# Designing a nanobody against Hsp20 from Hippea

The target is the heat shock protein Hsp20 from Hippea.

Target sequence: MSQAIREIVRLLLIEKGPLWEPPCDIFEHKGVFTIELEITDLDTNKLSININDGKKITITGVKHKTIFKSSNYLRAERFFGSFKKQLDLPCSVRLKNIDYSDGILKITLIKE

Starting nanobody, numbered sequentially along the chain: EVQLVESGGGLVQAGGSLRLSCVASGITYSILNMAWYRQPPGNERDWVATININDIKYADSVKGRFTVSRDNAKNTLYLQMNSLEPEDTATYYCWDELNKIWGQGTLVTVSS

The two are predicted to dock like this:
């Protein structure tokens, strides 16, 4: 790998490592709110979900990325590391369920 | 601050059942990464079970007899203990992995 390509890959890894925000969908049906966050390789031991004032949802956690030290990276675009998502809901809610599968973190909330 | 309070311990005959509770309070409602430990009299704390969003794992000595569950609306972790044996006698603690906090413990005594 050329020197210039290695520096570009290194810079992209650094840029993608800081606090980032997962893509998110929110939908509602009959007072049940569902938040879906797209996060692969979520570290389920570092996930935190806080509900402030009953309606301000803060989700923090860590996404891991395997680094292959013996490889020459030609492109490195995937986000990893610490993430944070802050959401405001139109009403007070309480946490009902949390599920993580197929790279989707699904949070179910019920209107109070 | 997060505080953990266990309850439900007591004296029970071998073969009996108990349900322990661990109520969490503080700035977070997420009891996502929690564990149960126990400390037999005169011994070190032993791991009993761990729960996160994707998985529940049990120590071999309690598999099939103990069940961990969670009620997110009540911010409460449960340990259902069935088919209790005298060797299950211990002080039982809940552990919050994210905040690194122990509960105060609840004593379970299993008589023969």
């Amino acid at each position: 790998m050329s020197q210039a390509i290695r520096e570009i890959v290194r810079l992209l890894l650094i840029e993608k490592g800081p606090l980032w925000e997962p893509p998110c969908d929110i939908f509602e049906h009959k007072g049940v709110f569902t938040i879906e966050l797209e996060i692969t390789d979520l570290d389920t031991n570092k996930l935190s979900i806080n509900i402030n004032d009953g309606k301000k949802i803060t989700i923090t956690g860590v996404k891991h990325k395997t680094i292959f030290k013996s490889s020459n990276y030609l492109r490195a675009e995937r986000f990893f590391g610490s993430f944070k998502k802050q959401l405001d809901l139109p009403c007070s809610v309480r946490l009902k369920n949390i599920d993580y599968s197929d790279g989707i973190l699904k949070i179910t909330l019920i209107k109070e | 601050e997060v505080q953990l309070v266990e309850s439900g311990g007591g004296l029970v005959q071998a073969g009996g059942s108990l349900r322990l509770s661990c109520v969490a309070s503080g700035i977070t409602y997420s009891i996502l990464n929690m564990a149960w430990y126990r400390q037999p009299p005169g011994n070190e704390r032993d791991w009993v079970a761990t729960i996160n969003i994707n998985d529940i794992k049990y120590a071999d000595s309690v598999k099939g007899r103990f069940t961990v569950s969670r009620d997110n609306a009540k911010n409460t972790l449960y340990l259902q203990m069935n088919s209790l044996e005298p060797e299950d006698t211990a002080t039982y603690y809940c552990w919050d992995e994210l905040n690194k906090i122990w509960g105060q413990g609840t004593l379970v005594t299993v008589s023969s």

Every structure and every effect described here comes from computational prediction, and none has been measured.

## Positions across the three CDRs

Step 1 makes three mutations in the nanobody, S30G and N33W in CDR1 and N54K in CDR2. With these in place, binding is expected to decrease relative to the parent sequence, meaning the best design so far, which here is the starting one. Neither version settles into a reliable position on the target, so there are no contacts to compare, and the decline cannot be assigned to any one mutation.

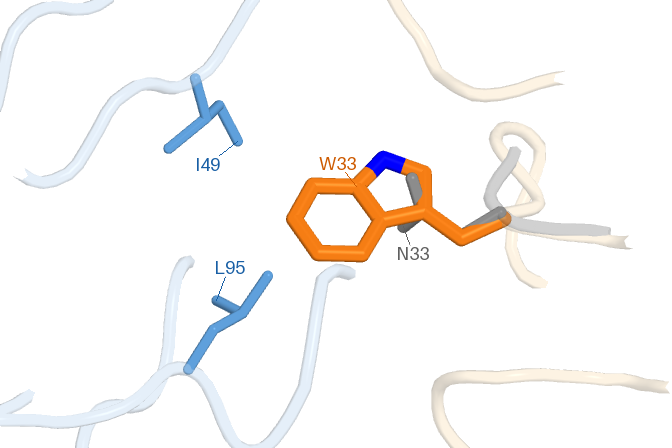
N33W near target Ile49 and Leu95, with the old binder laid onto the new pose; in the close-ups the old side chain is gray, the new one orange and the target's residues blue. These views use one predicted model apiece and draw its polar contacts as dashes; the text counts only contacts that most of the models share.

Step 2 combines Y29F and N33T in CDR1 with E97L in CDR3. Relative to the parent sequence, the trio weakens the predicted association. It removes a hydroxyl, shortens a polar side chain and replaces an acid with a hydrocarbon, but the placement of the nanobody stays uncertain and offers no structural explanation.

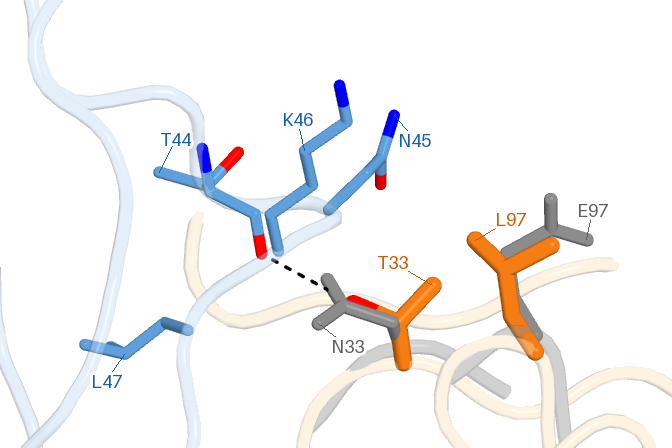
N33T and E97L, shown with target Thr44, Asn45, Lys46 and Leu47.

Step 3 tries N52L alone, in CDR2, and predicted binding drops. Leucine is about the size of asparagine, but its side chain cannot form hydrogen bonds. Whether that matters is impossible to say while the binding mode is undefined.

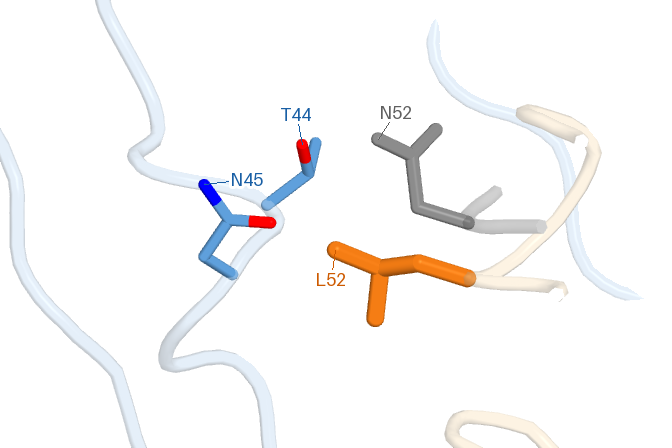
N52L, shown with target Thr44 and Asn45.

In step 4, the CDR1 mutation Y29R is a predicted loss for binding. A flexible, positively charged side chain replaces an aromatic ring, and the model still finds no dependable way to dock the nanobody.

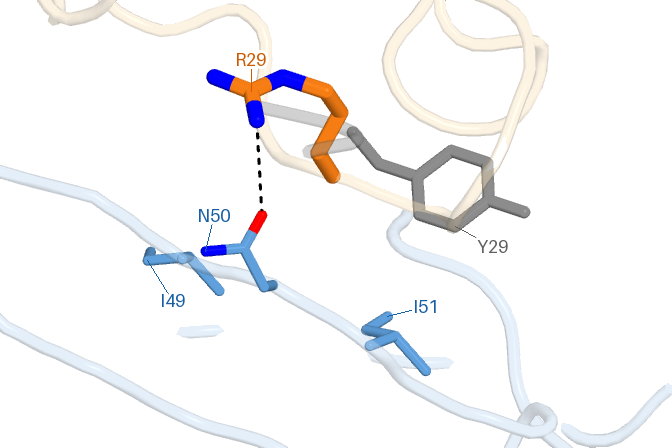
Y29R, shown with target Ile49, Asn50 and Ile51.

Step 5 takes Y29F by itself, and binding is expected to fall below that of the parent sequence. Only the hydroxyl is removed this time. Both a drastic and a conservative replacement thus fare worse than Tyr29, though no trustworthy contact tells us why.

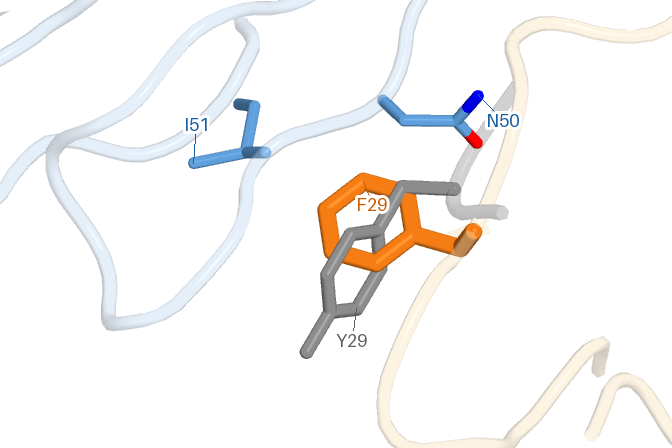
Y29F, shown with target Asn50 and Ile51.

In step 6, I53Y in CDR2 weakens the modelled association. The larger aromatic side chain leaves the complex unresolved, so the cause is again unclear. The starting design remains the parent sequence.

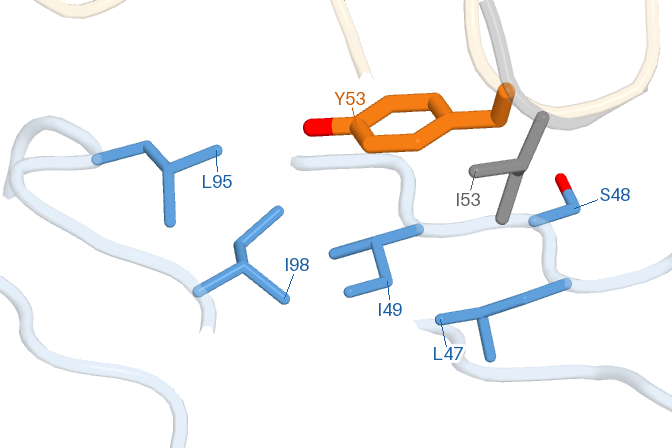
I53Y near target Leu47, Ser48, Ile49, Leu95 and Ile98, with the old binder laid onto the new pose.

## CDR1 and the target strand around Ile49

Step 7 introduces S30I in CDR1, and predicted binding rises. The nanobody now takes up a well-defined position, in which Ile30 makes a main-chain hydrogen bond with the backbone of target Ile49 and rests its side chain against target Leu95.

Serine could make that backbone bond too, so the difference presumably lies in the side chain. Isoleucine is β-branched and favors the extended conformation needed to pair with a strand, and it gives the target's leucine a nonpolar partner that serine cannot supply. S30I is carried forward.

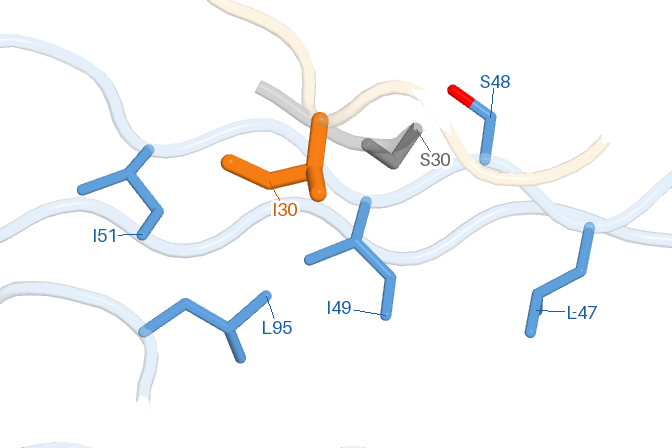
S30I, shown with target Leu47, Ser48, Ile49, Ile51 and Leu95.

Step 8 brings together N54K in CDR2 with L98A and N99L in CDR3, and the set is a predicted gain for binding. Asn54 lies against target Tyr100 in the parent sequence, whereas Lys54 lies against target Thr44, perhaps using the hydrocarbon part of its long side chain. Shortening Leu98 to alanine gives up a contact with target Ser48, and position 99 has no lasting contact with either residue.

One contact exchanged and another lost do not readily explain an improvement, and no mutation can be singled out. All three enter the parent sequence.

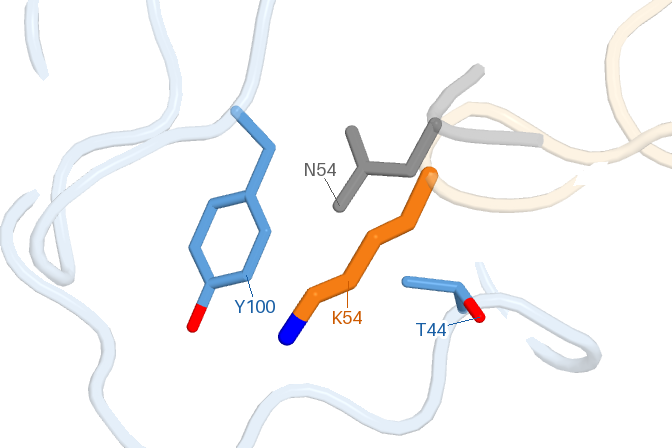
N54K, shown with target Thr44 and Tyr100.

Step 9 makes the CDR1 mutation L32D, and binding is expected to decrease sharply. In the parent sequence, Leu32 nestles against target Leu47, Ser48, Ile49 and Ile98, a largely hydrophobic patch. With aspartate there, the nanobody no longer docks convincingly at all. The likely reason is that a short carboxylate cannot replace the leucine's nonpolar surface and is costly to strip of water among such neighbors. Leu32 stays.

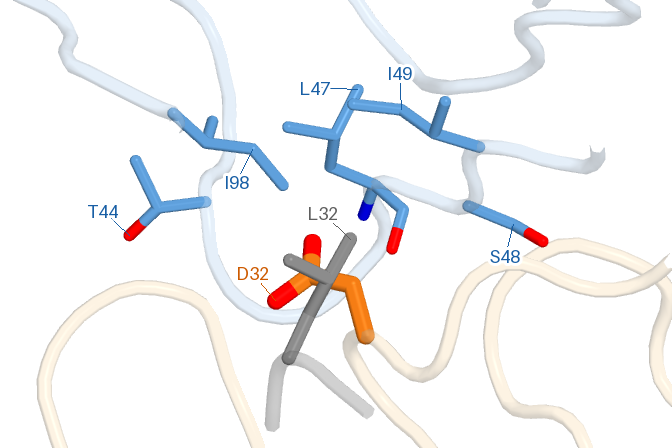
L32D, shown with target Thr44, Leu47, Ser48, Ile49 and Ile98.

## CDR3 and the target loop around Asn45

Step 10 changes one residue in each loop: I31L in CDR1, D55E in CDR2 and E97I in CDR3. Together they strengthen the predicted association. Positions 31 and 55 make no persistent contact with the target before or after. At position 97, glutamate only grazes target Asn45, while isoleucine sits against it.

The rest of the interface adjusts as well. Lys54 picks up target Tyr100, Leu32 loses target Ser48, and Asn33 loses a hydrogen bond to the backbone of target Asn45. It is tempting to credit Ile97, but this variant cannot separate its effect from those of the other two. All three are kept.

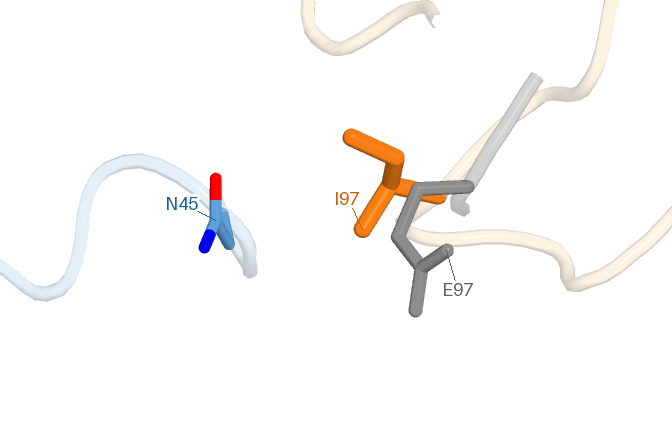
E97I, shown with target Asn45.

In step 11, given A98Y in CDR3, modelled binding rises. Ala98 just brushes target Asn45 and Leu47. Tyrosine reaches much farther, lying against target Lys46 and Ser48 and forming a hydrogen bond with target Thr60. Leu32 also regains its contact with target Ser48, while Lys54 lets go of target Tyr100.

This part of the target is fairly polar, and tyrosine seems to suit it by offering both a broad ring to pack with and a hydroxyl at the tip. The leucine that originally occupied the position reached Ser48 but had no such polar group. Tyr98 joins the parent sequence.

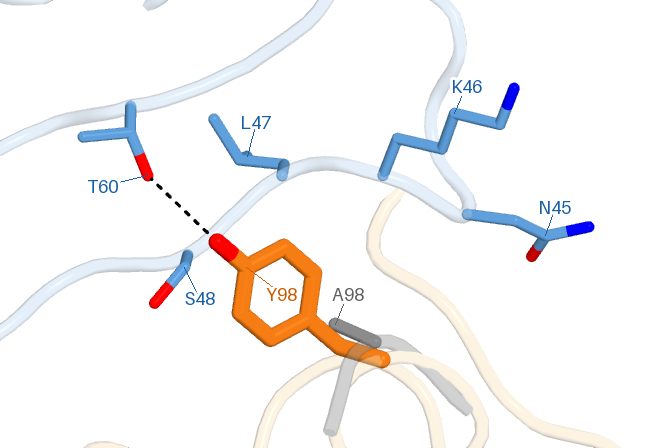
A98Y, shown with target Asn45, Lys46, Leu47, Ser48 and Thr60.

## Binder positions 32 and 33

Step 12 combines L32G and N33R in CDR1 with I97Y in CDR3, and the combination is a large predicted loss for binding. In the parent sequence, Leu32 covers its hydrophobic patch, and Asn33 rests on target Asn45 while hydrogen bonding to the backbone of target Thr44, Asn45 and Leu47. Ile97 makes only glancing contact with target Asn45 in this model.

The variant has no reliable binding mode. Removing the leucine side chain is a plausible cause, given the result with aspartate, but arginine and tyrosine also add bulk beside the target loop, and the three effects cannot be untangled. The variant is set aside.

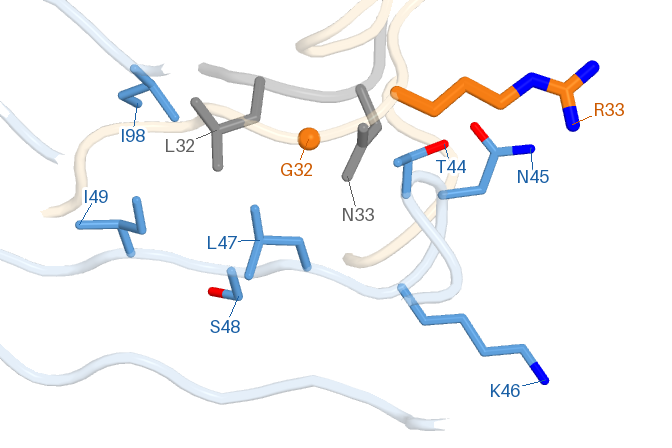
L32G and N33R near target Thr44, Asn45, Lys46, Leu47, Ser48, Ile49 and Ile98, with the variant laid onto the earlier design's pose.

Step 13 pairs L32Y with N33V, and binding is expected to decrease relative to the parent sequence. Tyr32 lies against target Ile98 and hydrogen bonds to its backbone, but abandons target Leu47, Ser48 and Ile49. Val33 still touches target Asn45, though its side chain can make none of the asparagine's hydrogen bonds.

CDR2 gains some ground: Asn52 meets target Thr44, and Ile53 contacts target Leu42 and forms a main-chain hydrogen bond with target Thr44. Apparently these additions do not make up for what the two CDR1 residues give up between them. Neither mutation is retained.

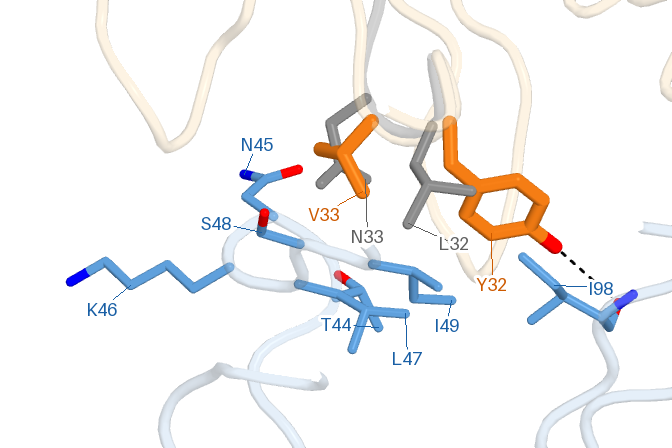
L32Y and N33V, shown with target Thr44, Asn45, Lys46, Leu47, Ser48, Ile49 and Ile98.

## The flanks of the site and the contacts at Asn45

In step 14, I27R in CDR1 and I53V in CDR2 leave the predicted association essentially unaltered. Arg27, like the isoleucine before it, only skims target Ile51. Val53 keeps the contacts of Ile53 with target Thr44, Leu47 and Ile98 and adds target Tyr100. Nearby, Thr28 shifts its packing from target Ile51 to Asn50, and Asn52 meets target Thr44.

Valine preserves the branched, nonpolar character of position 53, which fits a neutral result, although opposing effects of the two mutations could also cancel. The parent sequence is unchanged.

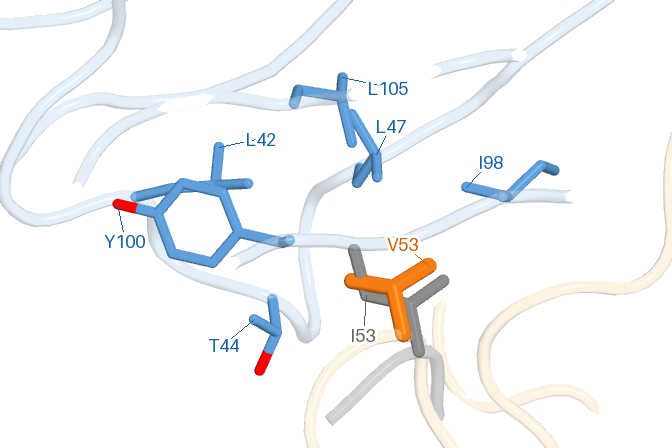
I53V, shown with target Leu42, Thr44, Leu47, Ile98, Tyr100 and Leu105.

Step 15 makes I27R again, now with N33Q, and predicted binding rises. This time Arg27 forms a salt bridge with target Glu112. Gln33 stays against target Asn45 and keeps the hydrogen bond to the backbone of target Leu47, but loses those to Thr44 and Asn45. Elsewhere, Thr28 gains target Asn50 and Tyr98 gains target Leu47. Three contacts disappear: Leu32 with target Ile98, Ile53 with target Leu47, and framework Asn72 with target Lys96.

The salt bridge is an attractive explanation, but the same arginine did not form it in the previous step. Perhaps the longer glutamine lets the nanobody sit slightly differently, bringing the charges within reach. The gain belongs to the pair, and both are carried forward.

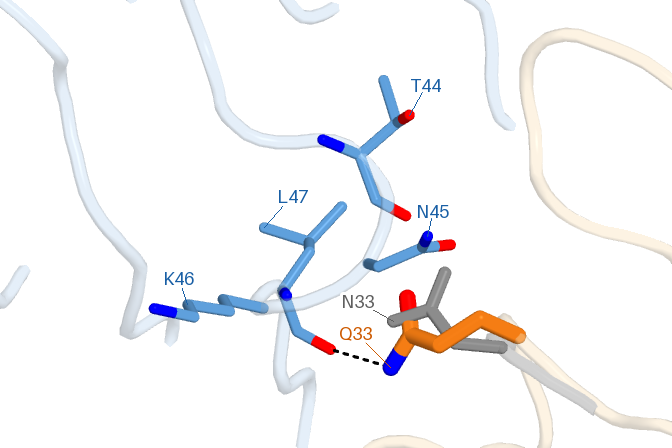
N33Q, shown with target Thr44, Asn45, Lys46 and Leu47.

In step 16, Q33W is a large predicted loss for binding. Tryptophan still lies against target Asn45 and even hydrogen bonds to it, but the bond to the backbone of target Leu47 is gone, and Ile97 loses its contact with target Asn45.

Asparagine and glutamine both reach that backbone, whereas valine and tryptophan do not. The inference is that this position needs a slim amide able to approach the target's main chain, and that a rigid indole is a poor fit. Gln33 stays.

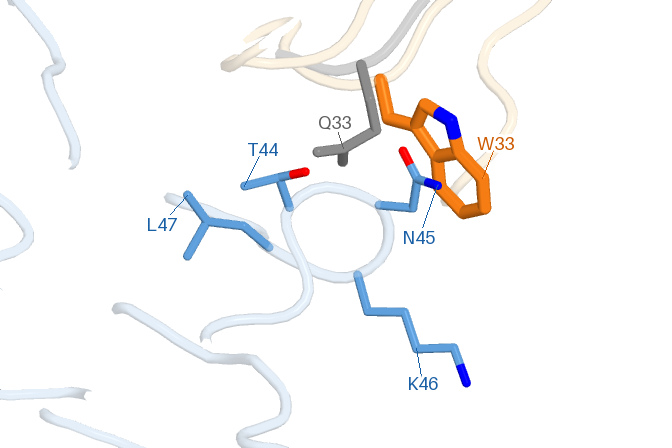
Q33W, shown with target Thr44, Asn45, Lys46 and Leu47.

Step 17 tries I97S in CDR3, and binding is expected to stay about level with the parent sequence. Serine gives up the isoleucine's contact with target Asn45. Meanwhile Gln33 settles against target Leu47, Ile53 against target Ile98, and Asn72 against target Lys96.

Either these contacts compensate, or the packing of Ile97 contributes little. That is a further reason not to credit it alone for step 10, or to blame its lost contact for step 16. With no clear advantage to serine, Ile97 remains.

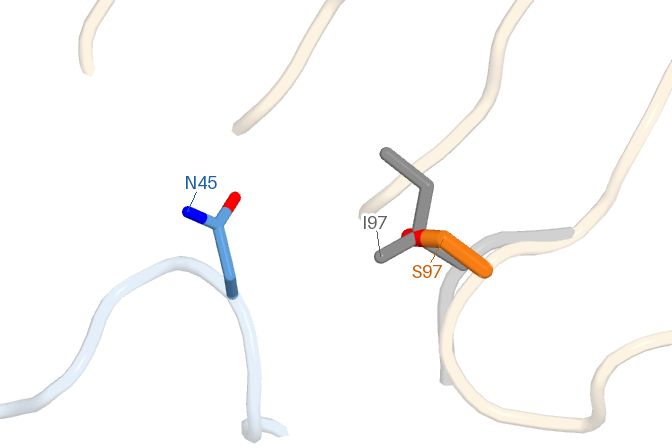
I97S, shown with target Asn45.

## The whole interface

The best design is the one from step 15. It differs from the start by I27R, S30I, I31L, N33Q, N54K, D55E, E97I, L98Y and N99L, has a confidently modelled interface, and is predicted to bind far better.

Its sequence is: EVQLVESGGGLVQAGGSLRLSCVASGRTYILLQMAWYRQPPGNERDWVATINIKEIKYADSVKGRFTVSRDNAKNTLYLQMNSLEPEDTATYYCWDIYLKIWGQGTLVTVSS

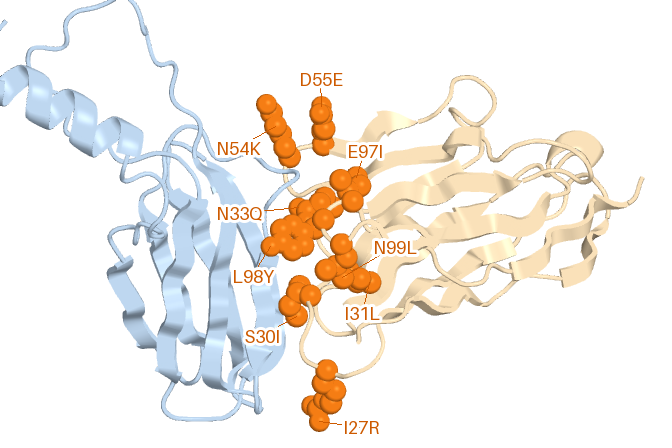
The whole final complex, with the target in pale blue, the binder in pale orange and the side chains that differ from the start as orange spheres.

The predictions favor a binder that lays CDR1 along the target strand from Ser48 to Asn52, with Thr28 and Ile30 pairing backbone to backbone with target Ile51 and Ile49. Position 30 does best with a branched hydrophobic side chain, here isoleucine, against target Ile49, Ile51 and Leu95. Position 32 favors leucine against target Leu47, Ser48 and Ile49. Position 33 favors an amide that bonds to the backbone of target Leu47, and position 98 a tyrosine that spans target Lys46 to Ser48 and reaches Thr60.

Support is less direct around the edges. Arg27 can pair with target Glu112, but improves the prediction only in company with Gln33. In CDR2, Asn52, Ile53 and Lys54 gather around target Thr44, with Asn52 also bonding to target Asn45 and Ile53 touching target Tyr100. Valine appears acceptable at 53, as does serine at 97.

Above all, the predictions argue against an acid at position 32 and a tryptophan at 33. Variants that put glycine or tyrosine at 32, together with arginine or valine at 33, also fare worse, and extra contacts elsewhere do not appear to replace the hydrophobic packing and backbone hydrogen bonding at these two positions.